Reading a two-helix minibinder against a mycobacterial HEPN-domain protein

The target is a RiboL-PSP-HEPN domain-containing protein from Mycobacteriaceae; the sequence used may be only one domain of it.

Target sequence: MTACAPDPDIVQAVFDDHAAIVAHLQNAGELSYSTTLESTFPKVMLLAAASNLEEQIKAAVIAFVRKTAGDSEEVVNFLRNKAIERQYHTFFQWDGKNANQFFSLFGENFKKRMKEIVDADPELRQSIRDFLDLGNARNSLVHGDYAAAAMDKSALDVLSQYHSACVFVRRLEATFSACAAER

The binder is a 64-residue minibinder: helix 1, rich in arginine and phenylalanine, then a short loop around S32 to A35, then helix 2.

Starting design: MRRRRRFRRRIRRFMRPIRRFLRKILRTIESSSDADDELIRSARSFVRFFLNQLRDLLEEMDDD

Computed backbone of the complex, before any changes:
């Protein structure tokens, strides 16, 4: 489930399950396991959050393509295979402060429209920063020397940034829908 | 783009201790006399979810 659905989001559900497991280990006197789980969980949480956001962004782009391409499966599949799948990491400047690189993929008019929307909405601006920060953190964890080091982000920090980042995804979906309807 | 072999080795070094630990947590909870069925189901779901996430990450690197 996504963060905007009435049912619990899967990333949220996993965070809640972790809390129950920690409580049990502490009550059972398994303090070493509880401590190790607390130190390990933020890394696993970061990977889960970043992966879920990737799938949501790719799904939003695919849905937009499908709606505007007259639901032609051949056009959708070509774009999925050549422009979307395995291209996700190239969509964003992960160490940057905005998503303008991503918006420009859809043309300068779309970029200008999104810039105006973002400039008018501080929550959305923060959402984009949180989205980029999660992706940047995930990239550092996977590709750098951070594999053995403790993270700067707690699991709660990751969860908070994840929910913030979902605001960007929802707004992107809404803007794509508006663009498709305006044809 | 980074070489696949170096990336794979780093990912496995990062993932192996986490995977081993998650399995150990699950076995501890499953064997606990104080754990009710709901907690055991939650622990199984929790561990399965993260083991799948770690597997999928490794497969993502293989596709490059």
């Amino acid at each position: 489930m996504t963060a905007c659905a009435p049912d619990p989001d899967i990333v949220q559900a996993v965070f809640d399950d972790h809390a129950a497991i920690v409580a049990h280990l502490q009550n059972a006197g398994e303090l070493s396991y509880s401590t190790t789980l607390e130190s390990t969980f933020p890394k696993v949480m970061l990977l889960a959050a970043a992966s879920n956001l990737e799938e949501q962004i790719k799904a939003a782009v695919i849905a937009f393509v499908r709606k505007t391409a007259g639901d032609s499966e051949e056009v959708v599949n070509f774009l999925r295979n050549k422009a979307i799948e395995r291209q996700y990491h190239t969509f964003f400047q992960w160490d940057g402060k905005n998503a303008n690189q991503f918006f420009s993929l859809f043309g300068e008019n779309f970029k200008k429209r999104m810039k105006e929307i973002v400039d008018a909405d501080p929550e959305l601006r923060q959402s984009i920063r949180d989205f980029l920060d999660l992706g940047n953190a995930r990239n550092s964890l996977v590709h750098g020397d951070y594999a053995a080091a403790a993270m700067d982000k707690s699991a709660l920090d990751v969860l908070s940034q994840y929910h913030s980042a979902c605001v960007f995804v929802r707004r992107l979906e809404a803007t794509f829908s508006a663009c498709a309807a305006e044809r | 783009m980074r070489r696949r072999r170096r990336f794979r080795r780093r990912i496995r070094r990062f993932m192996r201790p986490i995977r081993r630990f998650l399995r150990k947590i699950l076995r501890t909870i499953e064997s606990s006399s104080d754990a009710d069925d709901e907690l055991i189901r939650s622990a199984r779901s929790f561990v399965r979810f993260f083991l799948n996430q770690l597997r999928d990450l490794l497969e993502e690197m293989d596709d490059d």

How does this starting design sit on the target? The model gives no placement that can be trusted, so its contacts can't be listed. Both the structures and the verdicts on binding here are computed, read from modelled complexes and how sound their interfaces look, and nothing was measured. Each step tries one or more swaps on the best design so far, called the baseline.

Step one is S42Q, on helix 2 of the binder. It trades a small polar side chain for a longer one, and what S42 touched is unknown. What happens to binding in the S42Q variant?

Result: It likely goes up, by a large margin, and S42Q joins the baseline. The complex now has a confident predicted placement, in which the binder's Q42 hydrogen-bonds to the target's D17 and rests against it. A plausible reason is that a longer polar side chain suits an acidic neighbor.

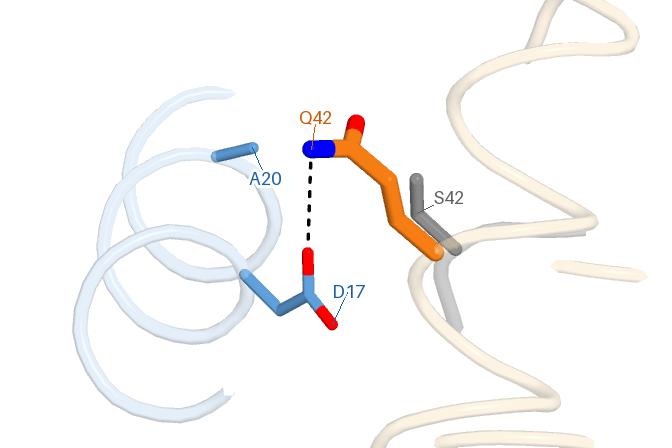
Close-up of S42Q, with the old side chain in gray, the new one in orange and the target's D17 and A20 in blue. In every panel, a dashed line is a polar contact in that particular model; the text goes by what most predictions agree on, which may be fewer bonds.

The next step is A35V, in the binder's loop, where A35 makes only slight contact with the target's H24. Summarise the binding consequence of the A35V variant for the target.

Result: Much reduced binding, by prediction. The trusted placement is gone, and the baseline stays as it was. So light a contact doesn't explain so large a loss; the bulkier valine may disturb the loop itself.

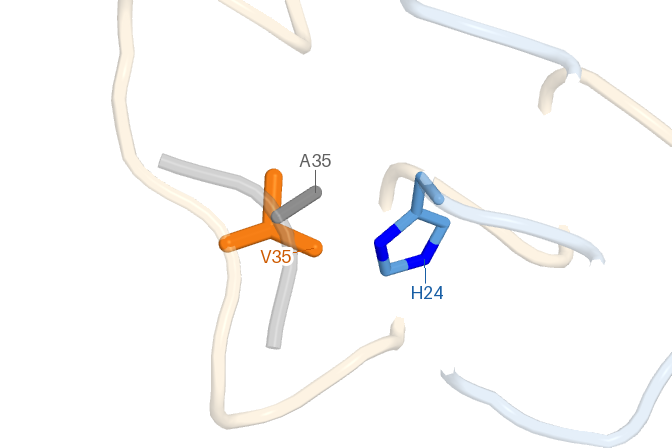
Close-up of A35V beside the target's H24.

Now take R10I, on helix 1. The baseline's R10 lightly touches the target's H143, close to the acidic D145. Does R10I do anything to binding at all?

Result: Yes, it is predicted to weaken it, plainly though not drastically, and the swap is dropped. I10 only grazes the target's D145. Isoleucine has no charge to offer an acid, which may be the cost.

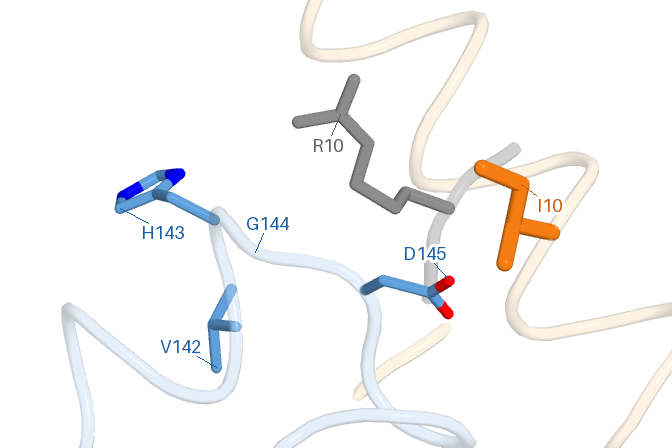
Close-up of R10I with the target's V142, H143, G144 and D145.

This step joins three swaps, F14W/A43V/Q53N. On helix 1, F14 packs against the target's Y146. On helix 2, A43 lies against the target's I21, and Q53 makes slight contact with its L47, A48 and S51. What happens to binding in the F14W/A43V/Q53N variant?

Result: It likely goes down, and far down. No dependable placement remains, so there are no new contacts to read, and the baseline is unchanged. With three swaps made together, the blame can't be assigned.

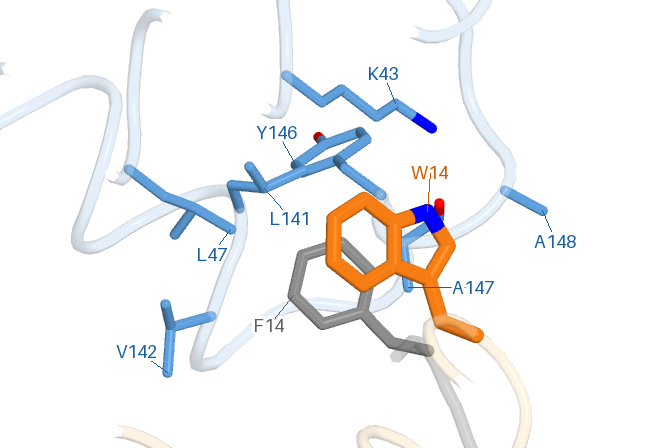
Close-up of F14W with the target's K43, L47, L141, V142, Y146, A147 and A148.

T28L sits near the end of helix 1, where T28 packs against the target's E30 and Y33. Summarise the binding consequence of the T28L variant.

Result: Unaltered binding, as predicted, so the baseline keeps T28. L28 rests on the same two target residues, E30 and Y33. Losing the hydroxyl and gaining a larger greasy side chain seem to make little net difference here.

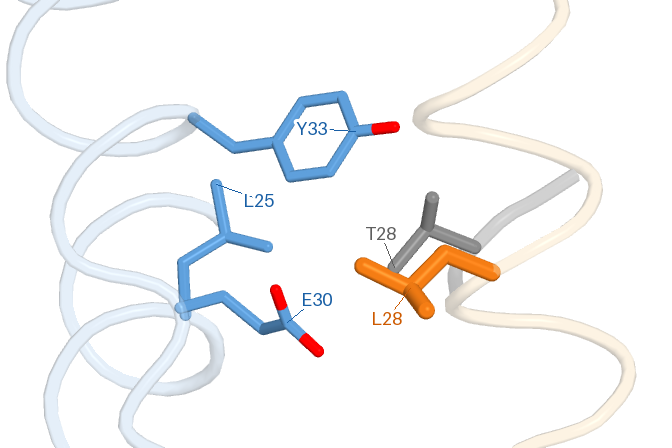
Close-up of T28L with the target's L25, E30 and Y33.

Next comes I29V/S32T/A43F. I29, on helix 1, and A43, on helix 2, both pack against the target's I21, while S32 in the loop hydrogen-bonds to the target's H24. Does I29V/S32T/A43F do anything to binding at all?

Result: Yes, it is predicted to weaken it severely. The confident placement disappears, and all three swaps are discarded. Phenylalanine is far larger than alanine, so A43F is a reasonable suspect, but nothing here isolates it.

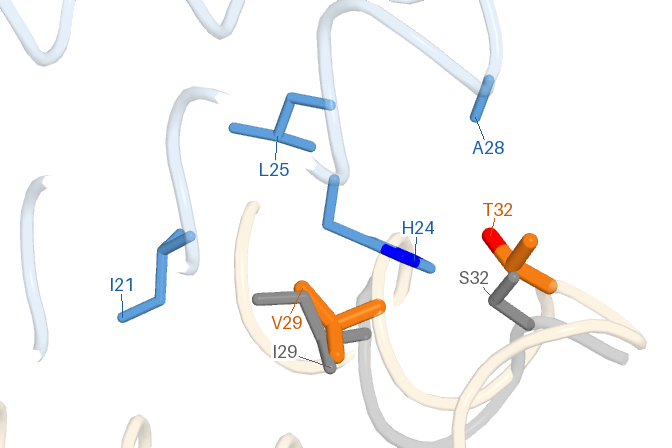
Close-up of I29V and S32T with the target's I21, H24, L25 and A28.

The following step tests A43V by itself. In the baseline, A43 on helix 2 packs against the target's I21. What happens to binding in the A43V variant?

Result: It likely goes down by a large margin, and the baseline keeps alanine. The model no longer settles on a placement. This one swap is therefore enough to undo the prediction, though the contacts don't show why so modest an enlargement costs so much.

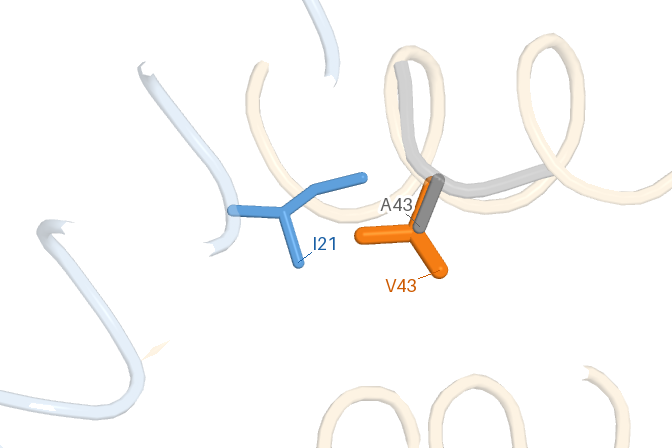
Close-up of A43V with the target's I21.

In I25L/F49D, the binder's I25 on helix 1 packs against the target's Y33, and its F49 on helix 2 packs against the target's I10, V14 and A48. Summarise the binding consequence of the I25L/F49D variant.

Result: Strongly reduced binding, again only a prediction. The placement is lost and the baseline stands. F49D puts a negative charge where a greasy side chain met greasy neighbors, which is a likely cause, but I25L came with it and can't be cleared.

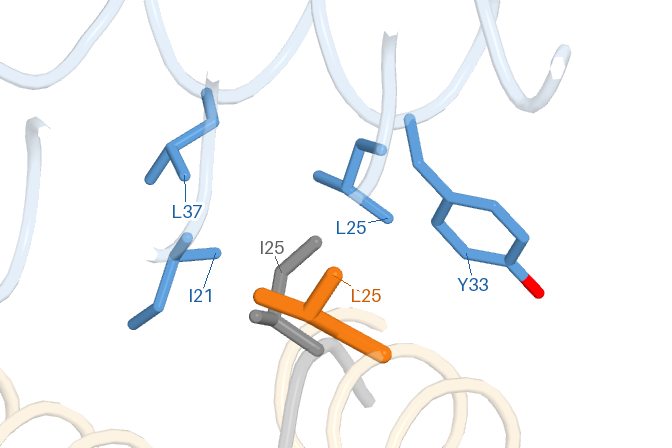
Close-up of I25L with the target's I21, L25, Y33 and L37.

F21G/L39I/F46I touches both helices. F21 packs against the target's Y33, T36 and L37; L39 against its A20, I21 and H24; and F46 against its V14, D17, H18, I21, L37 and F41. Does F21G/L39I/F46I do anything to binding at all?

Result: Yes, it is predicted to weaken it greatly, and the baseline is unchanged. G21 has no steady contact with the target, I39 keeps all of L39's, and I46 loses V14 and L37. S32 also loses its hydrogen bond to the target's H24. New contacts from Q42, S45 and F49 don't make up for this. Removing two aromatic side chains probably hurts, but their shares can't be separated.

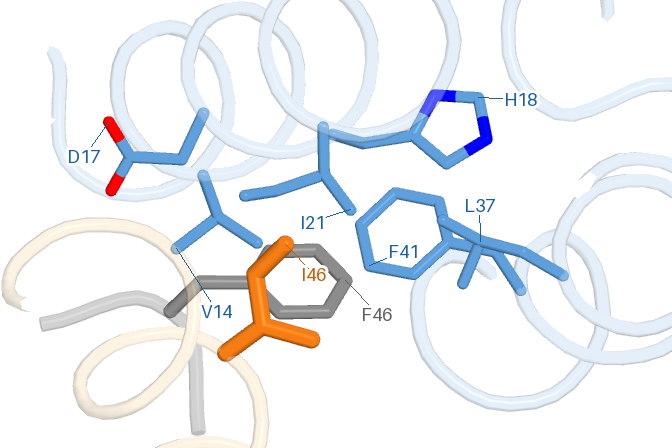
Close-up of F46I with the target's V14, D17, H18, I21, L37 and F41.

Now consider Q42I/A43L, neighbors on helix 2. Q42 hydrogen-bonds to the target's D17 and rests on it, and A43 packs against the target's I21. What happens to binding in the Q42I/A43L variant?

Result: It likely goes down, and by a lot; neither swap is kept. No reliable placement survives. Isoleucine can't hydrogen-bond to D17 through its side chain, which may contribute, but A43L enlarges the next position at the same time.

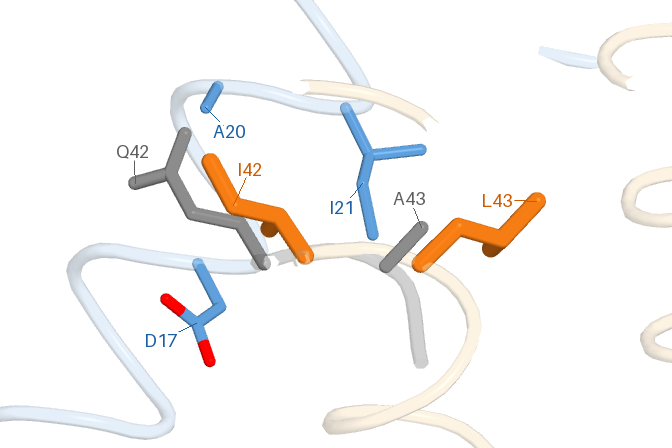
Close-up of Q42I and A43L with the target's D17, A20 and I21.

K24Q/I29L changes two positions on helix 1. K24 packs against the target's Y33, and I29 against its I21. Summarise the binding consequence of the K24Q/I29L variant.

Result: Sharply reduced binding, according to the model. The placement is lost, and the baseline keeps K24 and I29. K24Q gives up a positive charge and I29L reshapes a greasy contact; either could matter, and the contacts don't decide between them.

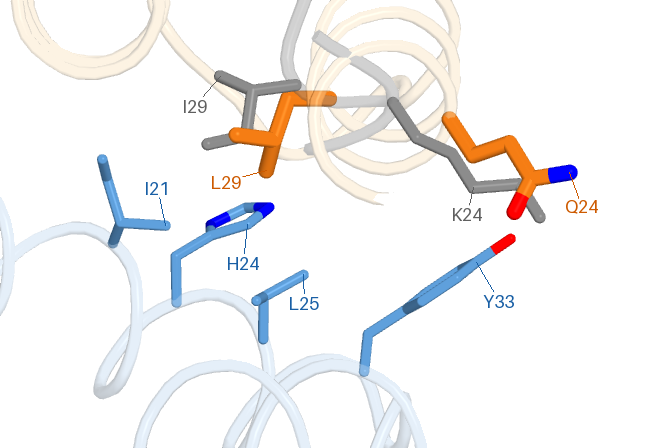
Close-up of I29L and K24Q with the target's I21, H24, L25 and Y33.

R10M returns to helix 1, where R10 lightly touches the target's H143. Methionine is long and flexible but uncharged. Does R10M do anything to binding at all?

Result: Yes, it is predicted to weaken it, by a plain amount, so R10 remains in the baseline. M10 just grazes the target's G144. As with isoleucine here, the missing positive charge near D145 is a likely reason.

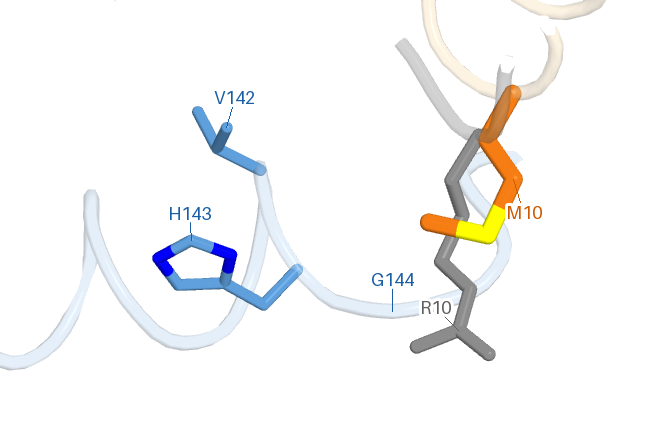
Close-up of R10M with the target's V142, H143 and G144.

K24R/I29V makes two conservative swaps on helix 1: one positive side chain for another, and one branched greasy side chain for a slightly smaller one. K24 packs against the target's Y33, and I29 against its I21. What happens to binding in the K24R/I29V variant?

Result: It likely goes up, a plain gain, and both swaps join the baseline. Their own contacts thin out: R24 lightly touches the target's Y33, and V29 its H24. Elsewhere, R10 now packs against the target's D145, F49 against its V44, and Q53 hydrogen-bonds to the backbone of V44, while F46 loses D17. The gain may come from this wider resettling, and the two swaps can't be told apart.

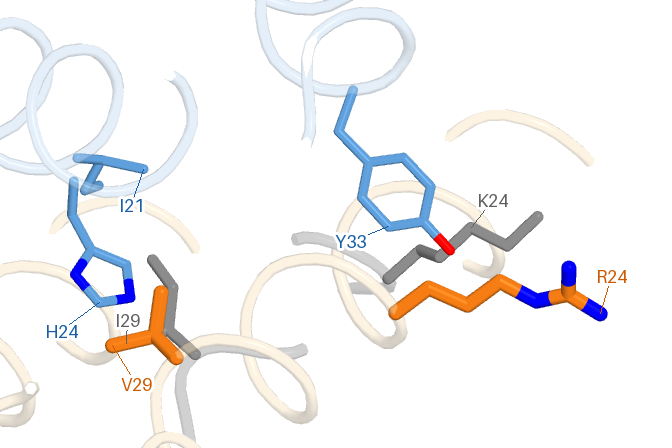
Close-up of I29V and K24R with the target's I21, H24 and Y33.

T28I/A43T/F50Y builds on that baseline. T28 packs against the target's E30, A43 against its I21, and F50 on helix 2 against its T40 and V44. Summarise the binding consequence of the T28I/A43T/F50Y variant.

Result: Enhanced binding, as a prediction and by a plain step; all three swaps are carried forward. I28 now reaches the target's Y33 as well as E30, T43 still packs against I21, and Y50 hydrogen-bonds to T40 while resting on V44. Tyrosine keeps the aromatic ring and adds a polar group, which may help beside T40, though the credit is shared three ways.

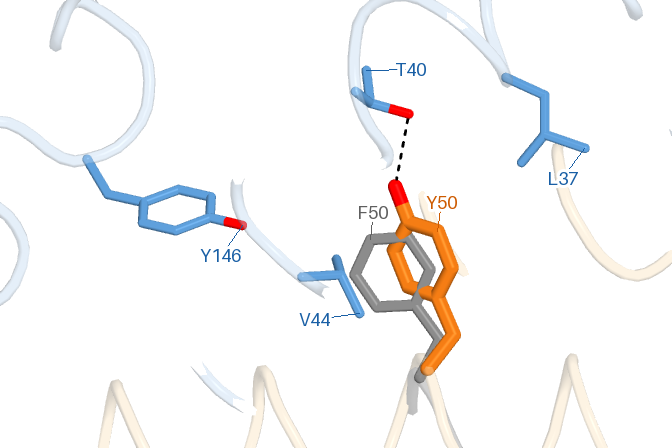
Close-up of F50Y with the target's L37, T40, V44 and Y146.

F7A/F49V trims two phenylalanines. F7, on helix 1, has no steady contact with the target; F49, on helix 2, packs against the target's I10, V14 and A48. Does F7A/F49V do anything to binding at all?

Result: Yes, it is predicted to strengthen it, plainly, and both swaps enter the baseline. A7 packs against the target's H143, while V49 keeps only V14. Q53 regains its hydrogen bond to the backbone of the target's V44. With contacts both won and lost, they don't clearly explain the gain.

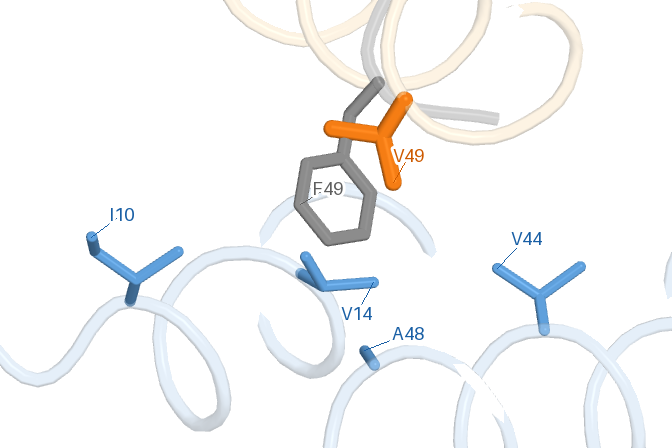
Close-up of F49V with the target's I10, V14, V44 and A48.

R4H/N52R changes one residue on each helix, and neither R4 nor N52 has steady contact with the target. What happens to binding in the R4H/N52R variant?

Result: It likely stays put, and the baseline is unchanged. H4 lightly touches the target's H143, and R52 still has no steady contact. Positions this far out of the interface probably have little to give.

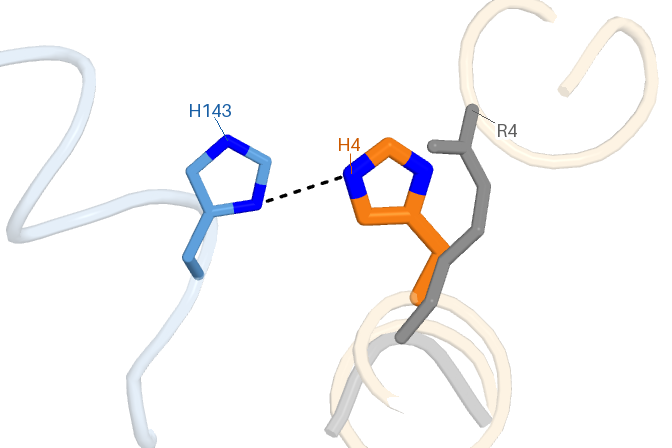
Close-up of R4H with the target's H143.

T43V/L54H alters two positions on helix 2. T43 packs against the target's I21, and L54 against its Y146. Summarise the binding consequence of the T43V/L54H variant.

Result: Reduced binding, by a plain predicted margin, so neither swap is kept. V43 still packs against I21, and H54 even gains contact with the target's L47 and a hydrogen bond to Y146. Yet R10 loses its salt bridge with the target's D145, which may be part of the cost; the pair can't be split.

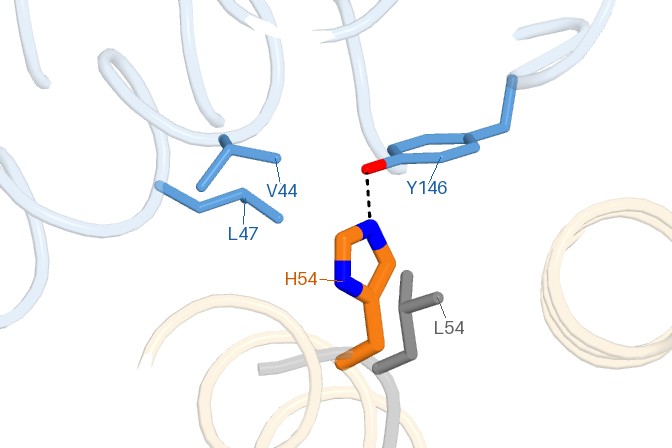
Close-up of L54H with the target's V44, L47 and Y146.

The best design overall is therefore the one reached with F7A/F49V. It carries S42Q, K24R, I29V, T28I, A43T, F50Y, F7A and F49V, and is predicted to be far better than the start.

Final design: MRRRRRARRRIRRFMRPIRRFLRRILRIVESSSDADDELIRQTRSFVRVYLNQLRDLLEEMDDD

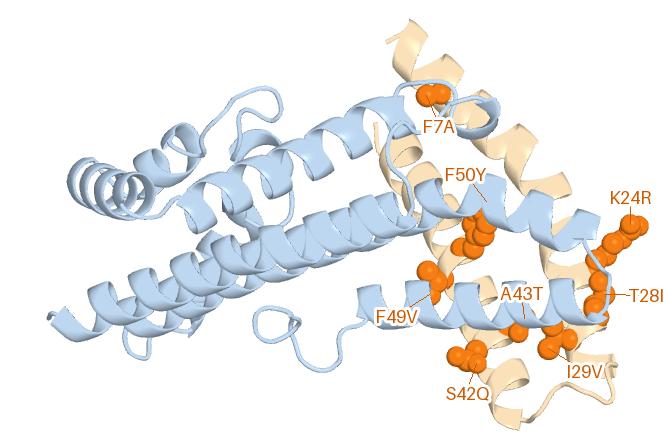
The whole final complex, with the target in pale blue, the binder in pale orange and the side chains that differ from the start as orange spheres.

What does this target want from a binder? The predictions favor a greasy, partly aromatic core: F21 against the target's Y33, T36 and L37, and F46 against its V14, H18, I21, L37, F41 and V44, with L39 beside them. Shrinking both phenylalanines together was costly. Around that core they favor polar or charged side chains at set places: glutamine at 42 for D17, arginine at 10 for D145, and probably a positive charge at 24 near Y33. Of these, R10 has the clearest support, since two uncharged replacements each lost ground alone.

Position 43, facing the target's I21, calls for caution. Alanine and threonine both appear in good designs, valine alone undid an early one, and leucine and phenylalanine appear only in failed combinations. The loop's A35 is best left small. Position 28 tolerates threonine, leucine or isoleucine, and 49 accepts valine, while aspartate there is a poor bet. Tyrosine at 50 looks favorable, though it was never tested alone. Avoid uncharged side chains at 10, bulk at 35, and spending effort on positions 4 and 52, which seem to matter little.